# Fitting a nanobody to a Lactococcus XRE regulator

A methionine sits at the heart of this binding site, offering a flexible, greasy side chain on a largely helical surface. It belongs to an XRE family transcriptional regulator from Lactococcus, and our sequence may be just one domain of that protein.

Target: MKKTKLQIMREKADMTIEQLAMNALMIQVVELNRYYNSLENFECSVANTVELLEKREVNGMRDIENSNWEYVAQALGCSVDELVE

Starting nanobody: EVQLVESGGGLVQPGGSLRLSCAASGFTVSSYFMSWVRQAPGKGLEWVSYIQQGGGSTNYADSVKGRFTISRDNSKNTLYLQMNSLRAEDTASYYCARNGVPGSKKPVWGQGTLVTVSS

Computed backbone of the complex, before any changes:
Amino acid sequence: MKKTKLQIMREKADMTIEQLAMNALMIQVVELNRYYNSLENFECSVANTVELLEKREVNGMRDIENSNWEYVAQALGCSVDELVE
Amino acid sequence: EVQLVESGGGLVQPGGSLRLSCAASGFTVSSYFMSWVRQAPGKGLEWVSYIQQGGGSTNYADSVKGRFTISRDNSKNTLYLQMNSLRAEDTASYYCARNGVPGSKKPVWGQGTLVTVSS
């Protein structure tokens, strides 16, 4: 099975999916001035992001209009265009 | 064992400066995404700054931009937060954080250092 662009770029950055999810969320929370009420709330967001990225590594990222991918791209040091199939 | 130990907090007057340190052990600071997070009394967690691994790209929350500077010293394996022009609303416990260990969804946190900005 051919690797998706997301998987290729994540492996080039030497990140696990968990690291990518957490880094992308931390970039987002700083940029948007987002608060979390507890560490558990942040950890739930990390877990949800991990599941999403696992699915996208298999199925590919197809919809460039989903602006949440910009934080994933920033965490990887690339553009959204490099992640979209 | 991965550990983060914050220091440098204290009582300071408005307009003053402090430099927080985060001594890391068990890993190399420059290889990991690192951040400073604060929690004011009775409030939620606010990520105030980060520095990316490798090339060291940085960013800041709007509330601290222009006043705080994140940096690291690889020879001392230490992360810093230089805080200038401090305001009462900067009063908080400050924590450094690293992304989790492999296979974990939890950040690695220090114990925190208290900064109180008061006349």

Every structure and effect here comes from prediction, with no binding measured. Numbering runs sequentially along each chain, without an antibody scheme.

That methionine is the target's Met26, initially contacted by the nanobody's Phe33, Trp47 and Pro107. Each mutant is built on and compared with the reference, the best design so far. Mutations are always in the nanobody, and the partners named for them belong to the target.

## Across the three CDR loops

What happens with Tyr32 to Asn, Tyr50 to Lys and Ser104 to Asn?

Prediction: The mutant scores far below the starting design and cannot be placed reliably on the target. Tyr32 and Ser104 only graze the surface, whereas Tyr50 in CDR2 packs against Ile27 and Val30 and hydrogen-bonds to Gln74. A charge on that hydrophobic patch is a plausible culprit, though the three effects cannot be separated.

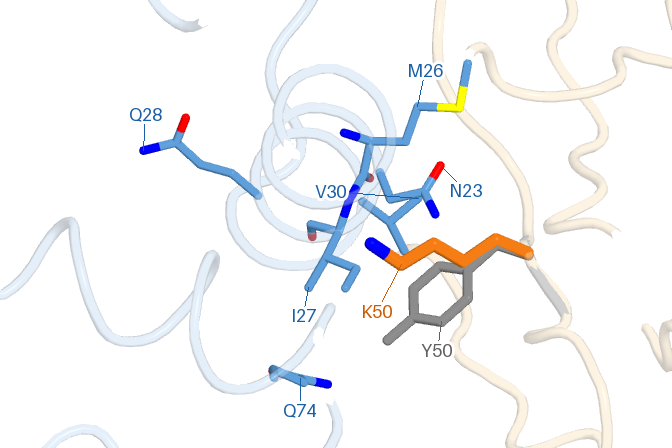
Tyr50 to Lys near Ile27, Val30 and Gln74, overlaid on the earlier pose, with the old side chain gray, the new one orange and target residues blue. In every panel, a dashed line is a polar contact in that particular model; the description keeps to bonds found in a majority of the models.

How about Thr58 to Ala, Asn99 to Ser and Pro107 to Met?

Prediction: The effect is strongly positive, and this becomes the reference. Position 58 has no steady partner either way. In CDR3, Ser99 keeps the contact with Met22 but gives up asparagine's hydrogen bond to Asn23. Met107 packs on Met26 and Phe42, where proline also reached Met22 and Leu39. A pliable methionine may suit this oily surface, but the contacts do not explain the gain, and no single mutation can claim it.

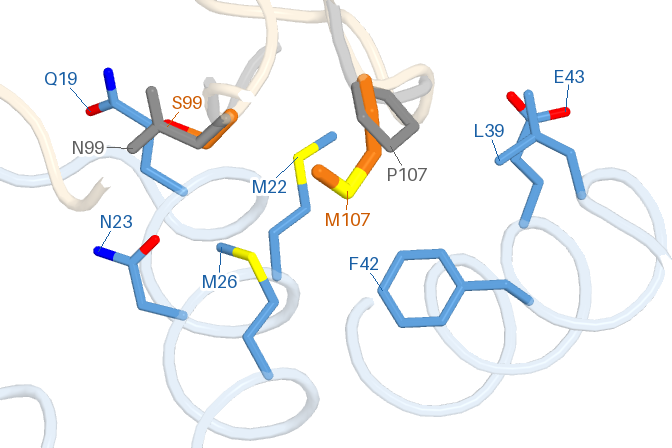
Pro107 to Met and Asn99 to Ser, with the target's Met22, Asn23, Met26 and Phe42.

What does Gln53 to Leu do?

Prediction: It is expected to diminish binding sharply, leaving no dependable pose. This CDR2 glutamine only brushes Met15, Asn23 and Ala75. A polar group may suit the edge of the site, but such light contacts leave the cause unclear.

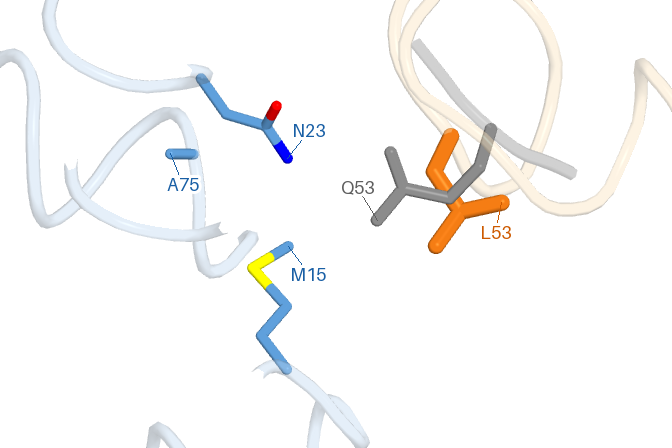
Gln53 to Leu, overlaid on the earlier pose beside Met15, Asn23 and Ala75.

What if we combine Tyr50 to Ala, Ser99 to Ile and Gly100 to Tyr?

Prediction: The mutant falls far below the reference, with its placement uncertain. Alanine removes the ring that covers Ile27 and Val30 and the hydroxyl now bonded to Glu31. The other two mutations add bulk near Met22. Lost packing, crowding or both could be responsible.

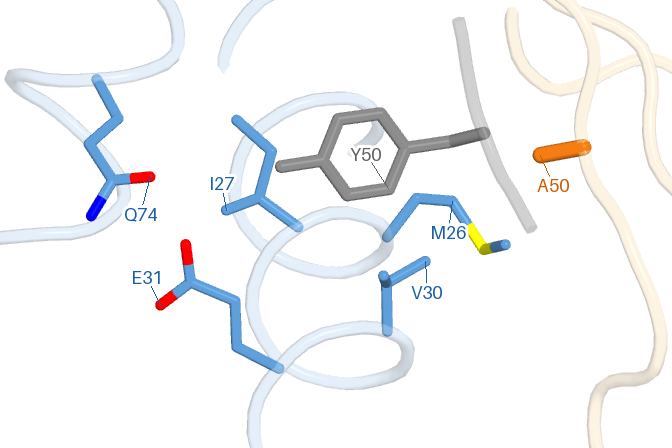
Tyr50 to Ala, with Ile27, Val30 and Glu31.

And Gln52 to Met with Pro102 to Leu and Gly103 to Asn?

Prediction: The effect is strongly negative, and no convincing complex forms. Methionine cannot reproduce Gln52's hydrogen bond to the backbone of Gln74. Pro102 rests on Thr16 and Gly103 skims Glu18, and replacing both could also reshape CDR3.

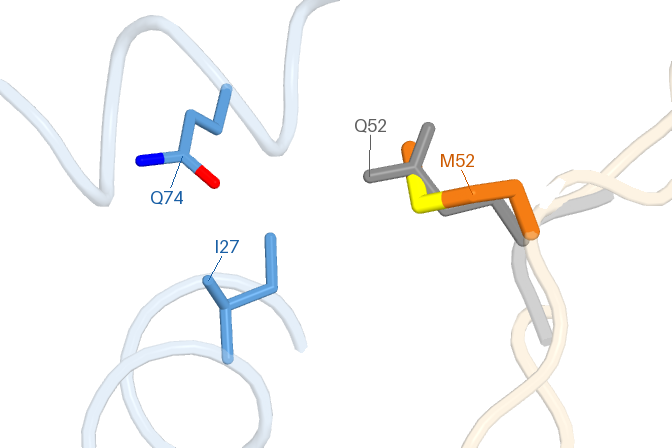
Gln52 to Met near Ile27 and Gln74, overlaid on the earlier pose.

## Beside Met26 and along CDR3

How does Ser35 to Lys fare?

Prediction: It scores far below the reference and lacks a reliable pose. Ser35 in CDR1 just reaches Met26. Lysine would bring a long, charged side chain into hydrophobic surroundings that probably have little spare room.

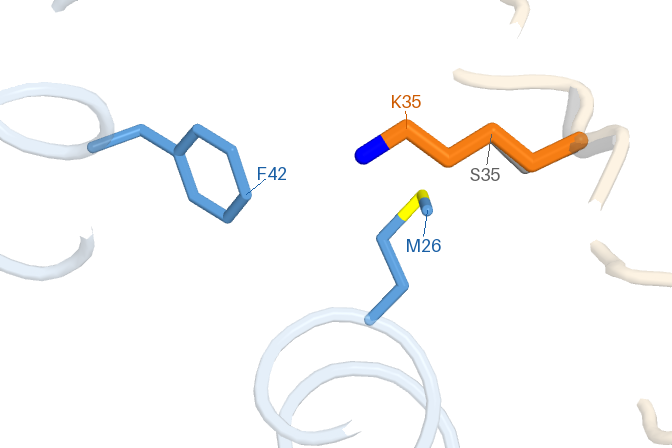
Ser35 to Lys, overlaid on the earlier pose with Met26 and Phe42.

What does one methyl group do, in Gly103 to Ala?

Prediction: It greatly diminishes modelled binding, and the docking becomes uncertain. Gly103 hardly meets Glu18, so lost contact is an unlikely explanation. Glycine allows backbone angles that other residues resist, and CDR3 may need them here.

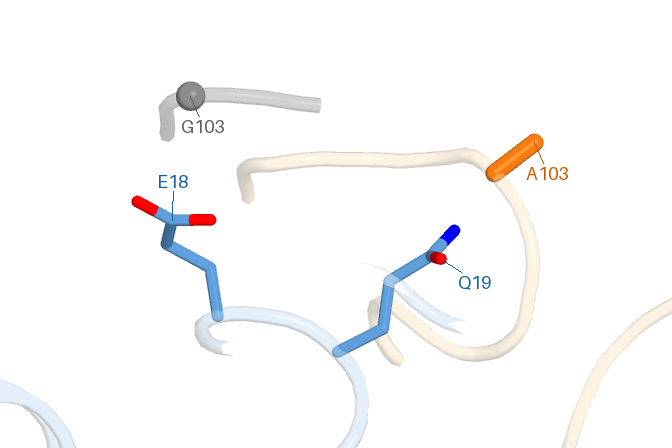
Gly103 to Ala near Glu18 and Gln19, overlaid on the earlier pose.

What about Val101 to Ser?

Prediction: The effect is positive, and the mutation is carried forward. Valine has no steady partner, and serine only grazes Gln19. In the nanobody framework, Glu46 regains its hydrogen bond and packing with the target's Tyr35, and Trp47 again meets Tyr36. Serine may suit an exposed loop position and let the binder settle differently, though that link is indirect.

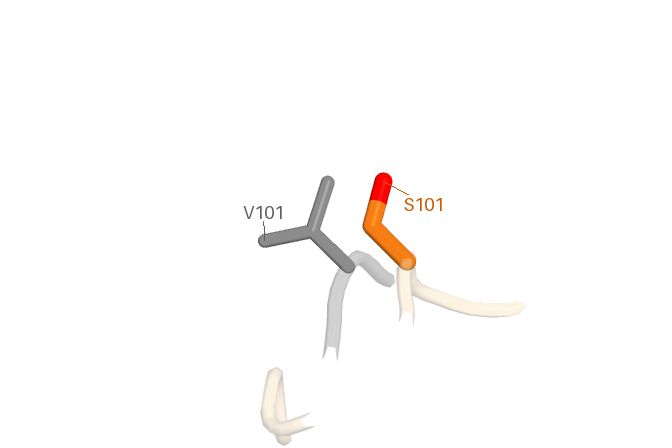
Val101 to Ser, with no target residue close enough to be drawn.

What follows from the charge reversal Lys106 to Glu?

Prediction: The mutant scores far below the reference. Lys106 lies against Glu43, while the new glutamate makes only glancing contact with Glu43 and Met22. Repulsion between the two carboxylates is the likely reason.

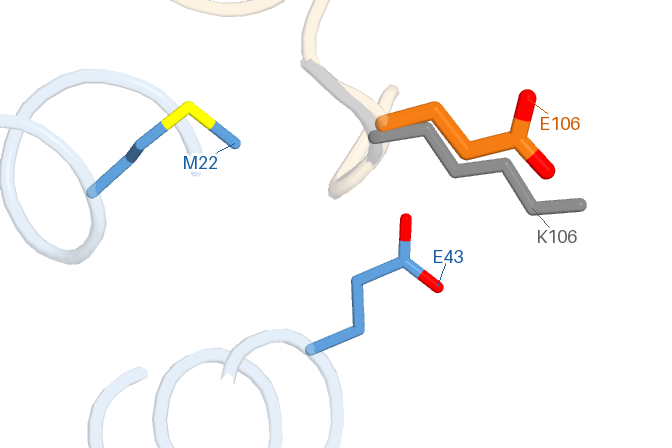
Lys106 to Glu, with Met22 and Glu43.

## The CDR1 contact with Asn23, Met26 and Ile27

How does Phe33 to Val compare?

Prediction: The effect is strongly negative, with no trustworthy pose. The phenyl ring spans Asn23, Met26 and Ile27 on one helix. Valine is hydrophobic too, but probably too small to cover them.

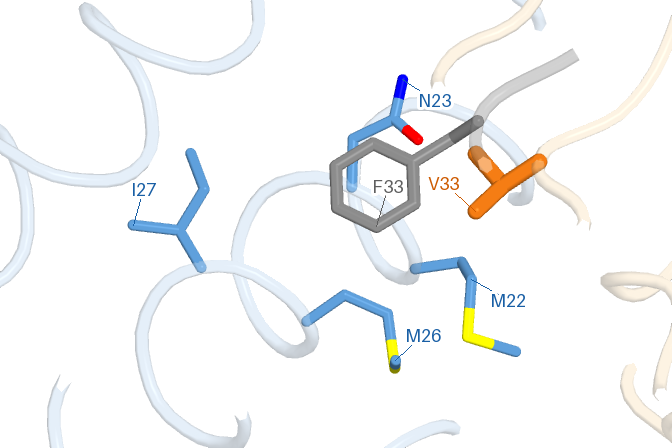
Phe33 to Val, with Asn23, Met26 and Ile27.

And Phe33 to Ile?

Prediction: This also lands far below the reference, again without a settled placement. An extra carbon does not replace the ring. Together, the two mutants suggest that this patch favors a broad, flat side chain over a branched one.

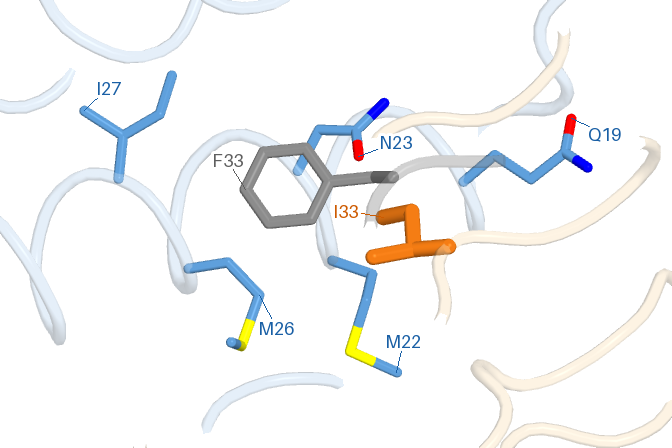
Phe33 to Ile, beside Asn23, Met26 and Ile27.

## Around Gln19, Met22 and Met26

What does Pro102 to Leu do alone?

Prediction: Expected binding drops steeply, and the model cannot position the nanobody with confidence. Pro102 now packs on Gln19. Leucine keeps the hydrophobic character but releases proline's backbone constraint, which may hold CDR3 in shape.

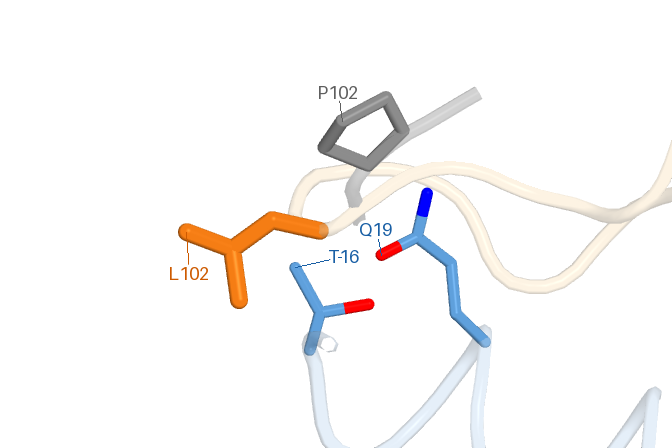
Pro102 to Leu, with Thr16 and Gln19.

What happens with Gly100 to Asn?

Prediction: It is expected to boost binding and becomes the reference. Glycine only skims Gln19 and Met22. Asparagine packs on both, hydrogen-bonds to the backbone of Glu18, and uses its own backbone to bond to Gln19. The nanobody's Met107 also gains a backbone hydrogen bond to Glu43, while its Asp62 loses hold of Asn33. The compact amide appears to anchor CDR3 well enough to outweigh that loss.

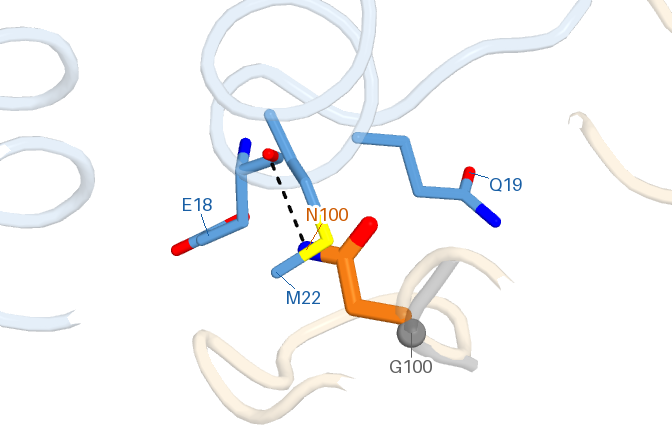
Gly100 to Asn, with Glu18, Gln19 and Met22.

How about Ser35 to Trp?

Prediction: It scores far below the reference. Tryptophan packs on Met26 and Val30, the binder's Phe33 reaches Met15 and Ala75, and its Ser99 bonds to Asn23. However, Trp47 loses Val30, and Met107 loses its bond to Glu43. The ring seems to disturb its neighbors, so added contact need not mean better fit. As with lysine, size is a likely problem.

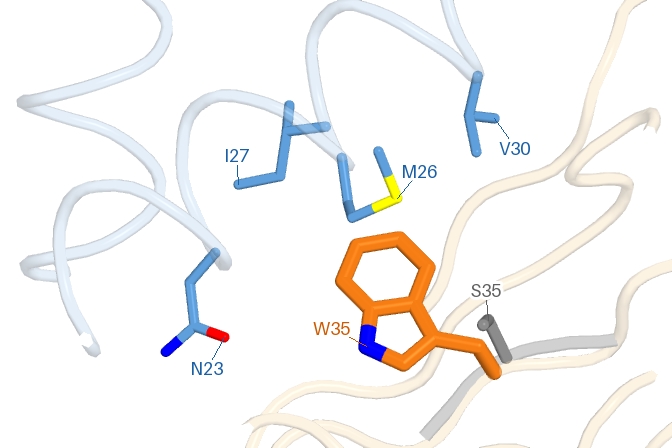
Ser35 to Trp, with Met26, Ile27 and Val30.

What comes of Asn100 to Gly, Gly103 to Lys and Met107 to Ile?

Prediction: The effect is strongly negative, and the pose is unresolved. The mutant removes the amide anchor at Glu18, replaces a glycine that did not tolerate alanine, and puts a branched residue where methionine lies across Met22, Met26, Leu39 and Phe42. Any of these could contribute.

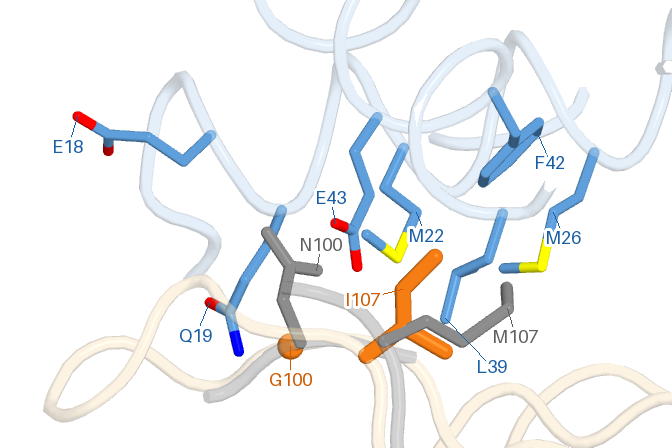
Met107 to Ile and Asn100 to Gly, overlaid on the earlier pose with Glu18, Gln19, Met22, Met26 and Phe42.

What about Phe33 to Asn, Gln53 to Tyr and Asn100 to Arg?

Prediction: Modelled binding is greatly diminished, with no credible docking. The ring over Met26 and Ile27 disappears, a larger residue arrives near Met15 and Asn23, and a long cation replaces the amide at Glu18. Positions 33 and 53 have each been sensitive alone, so arginine's own effect is unknown.

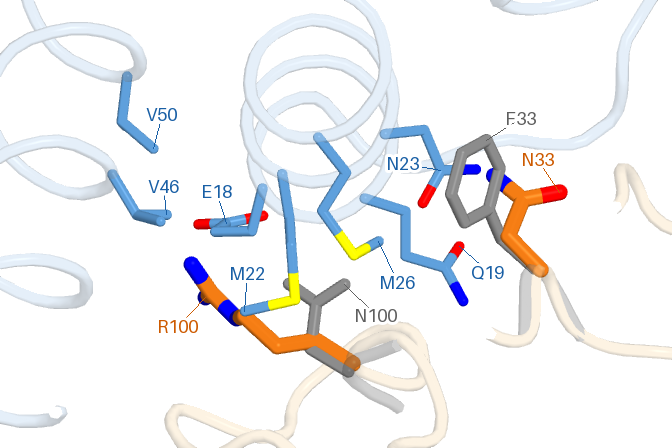
Asn100 to Arg and Phe33 to Asn, overlaid on the earlier pose with Glu18, Gln19, Asn23 and Met26.

## The CDR2 contact with Ile27 and Val30

What does Tyr50 to Glu do?

Prediction: The mutant scores far below the reference and has no reliable pose. Tyr50 now packs on Ile27 and Val30 without a hydrogen bond. Glutamate trades that hydrophobic cover for a negative charge close to the target's Glu31.

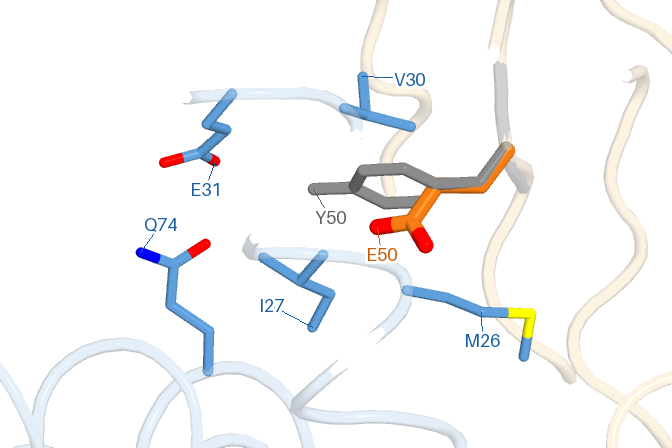
Tyr50 to Glu, overlaid on the earlier pose with Ile27, Val30 and Glu31.

And Tyr50 to Arg?

Prediction: The effect is again strongly negative, with placement uncertain. Arginine could in principle pair with Glu31, yet neither charge substitutes for tyrosine. Lost aromatic packing on Ile27 and Val30 would fit all four replacements tried here.

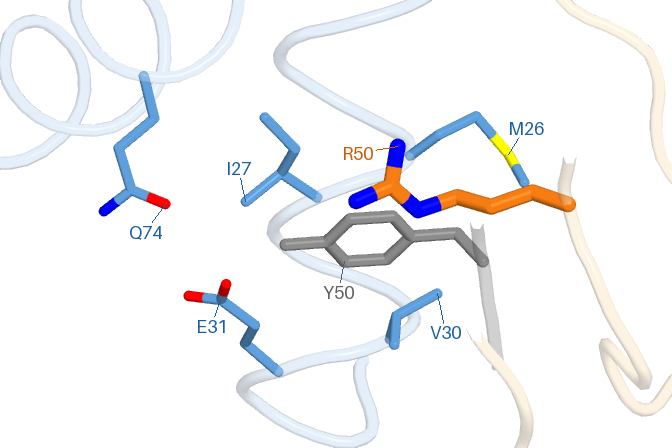
Tyr50 to Arg, with Ile27, Val30 and Glu31.

## What this target wants

The best design carries Thr58 to Ala, Asn99 to Ser, Gly100 to Asn, Val101 to Ser and Pro107 to Met. It scores far above the start, with a confidently predicted interface.

Final nanobody: EVQLVESGGGLVQPGGSLRLSCAASGFTVSSYFMSWVRQAPGKGLEWVSYIQQGGGSANYADSVKGRFTISRDNSKNTLYLQMNSLRAEDTASYYCARSNSPGSKKMVWGQGTLVTVSS

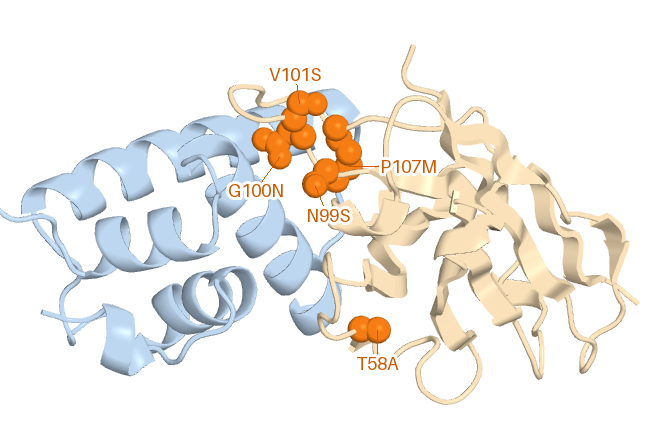
The final complex, with the target pale blue, the binder pale orange and the changed side chains as orange spheres.

The predictions favor aromatic cover for the target's Met26, Ile27 and Val30, supplied by the binder's Phe33 and Tyr50 alongside the unmutated Trp47. Met107 extends that hydrophobic surface to Leu39 and Phe42, though its benefit was never isolated. Framework residues Leu45, Glu46 and Trp109, also untested, hold the target's stretch from Tyr35 to Leu39.

Around this core, they favor well-placed polar groups: a compact amide at binder position 100 for Glu18 and Gln19, and Lys106 for a salt bridge with Glu43. Gln52 keeps its bond to the Gln74 backbone. Lightly engaged positions matter too, with glutamine preferred at 53, serine at 101, proline at 102 and glycine at 103.

The changes to avoid, by these predictions, are smaller branched residues at 33, charge at 50, bulk at 35 and an acid facing the target's Glu43.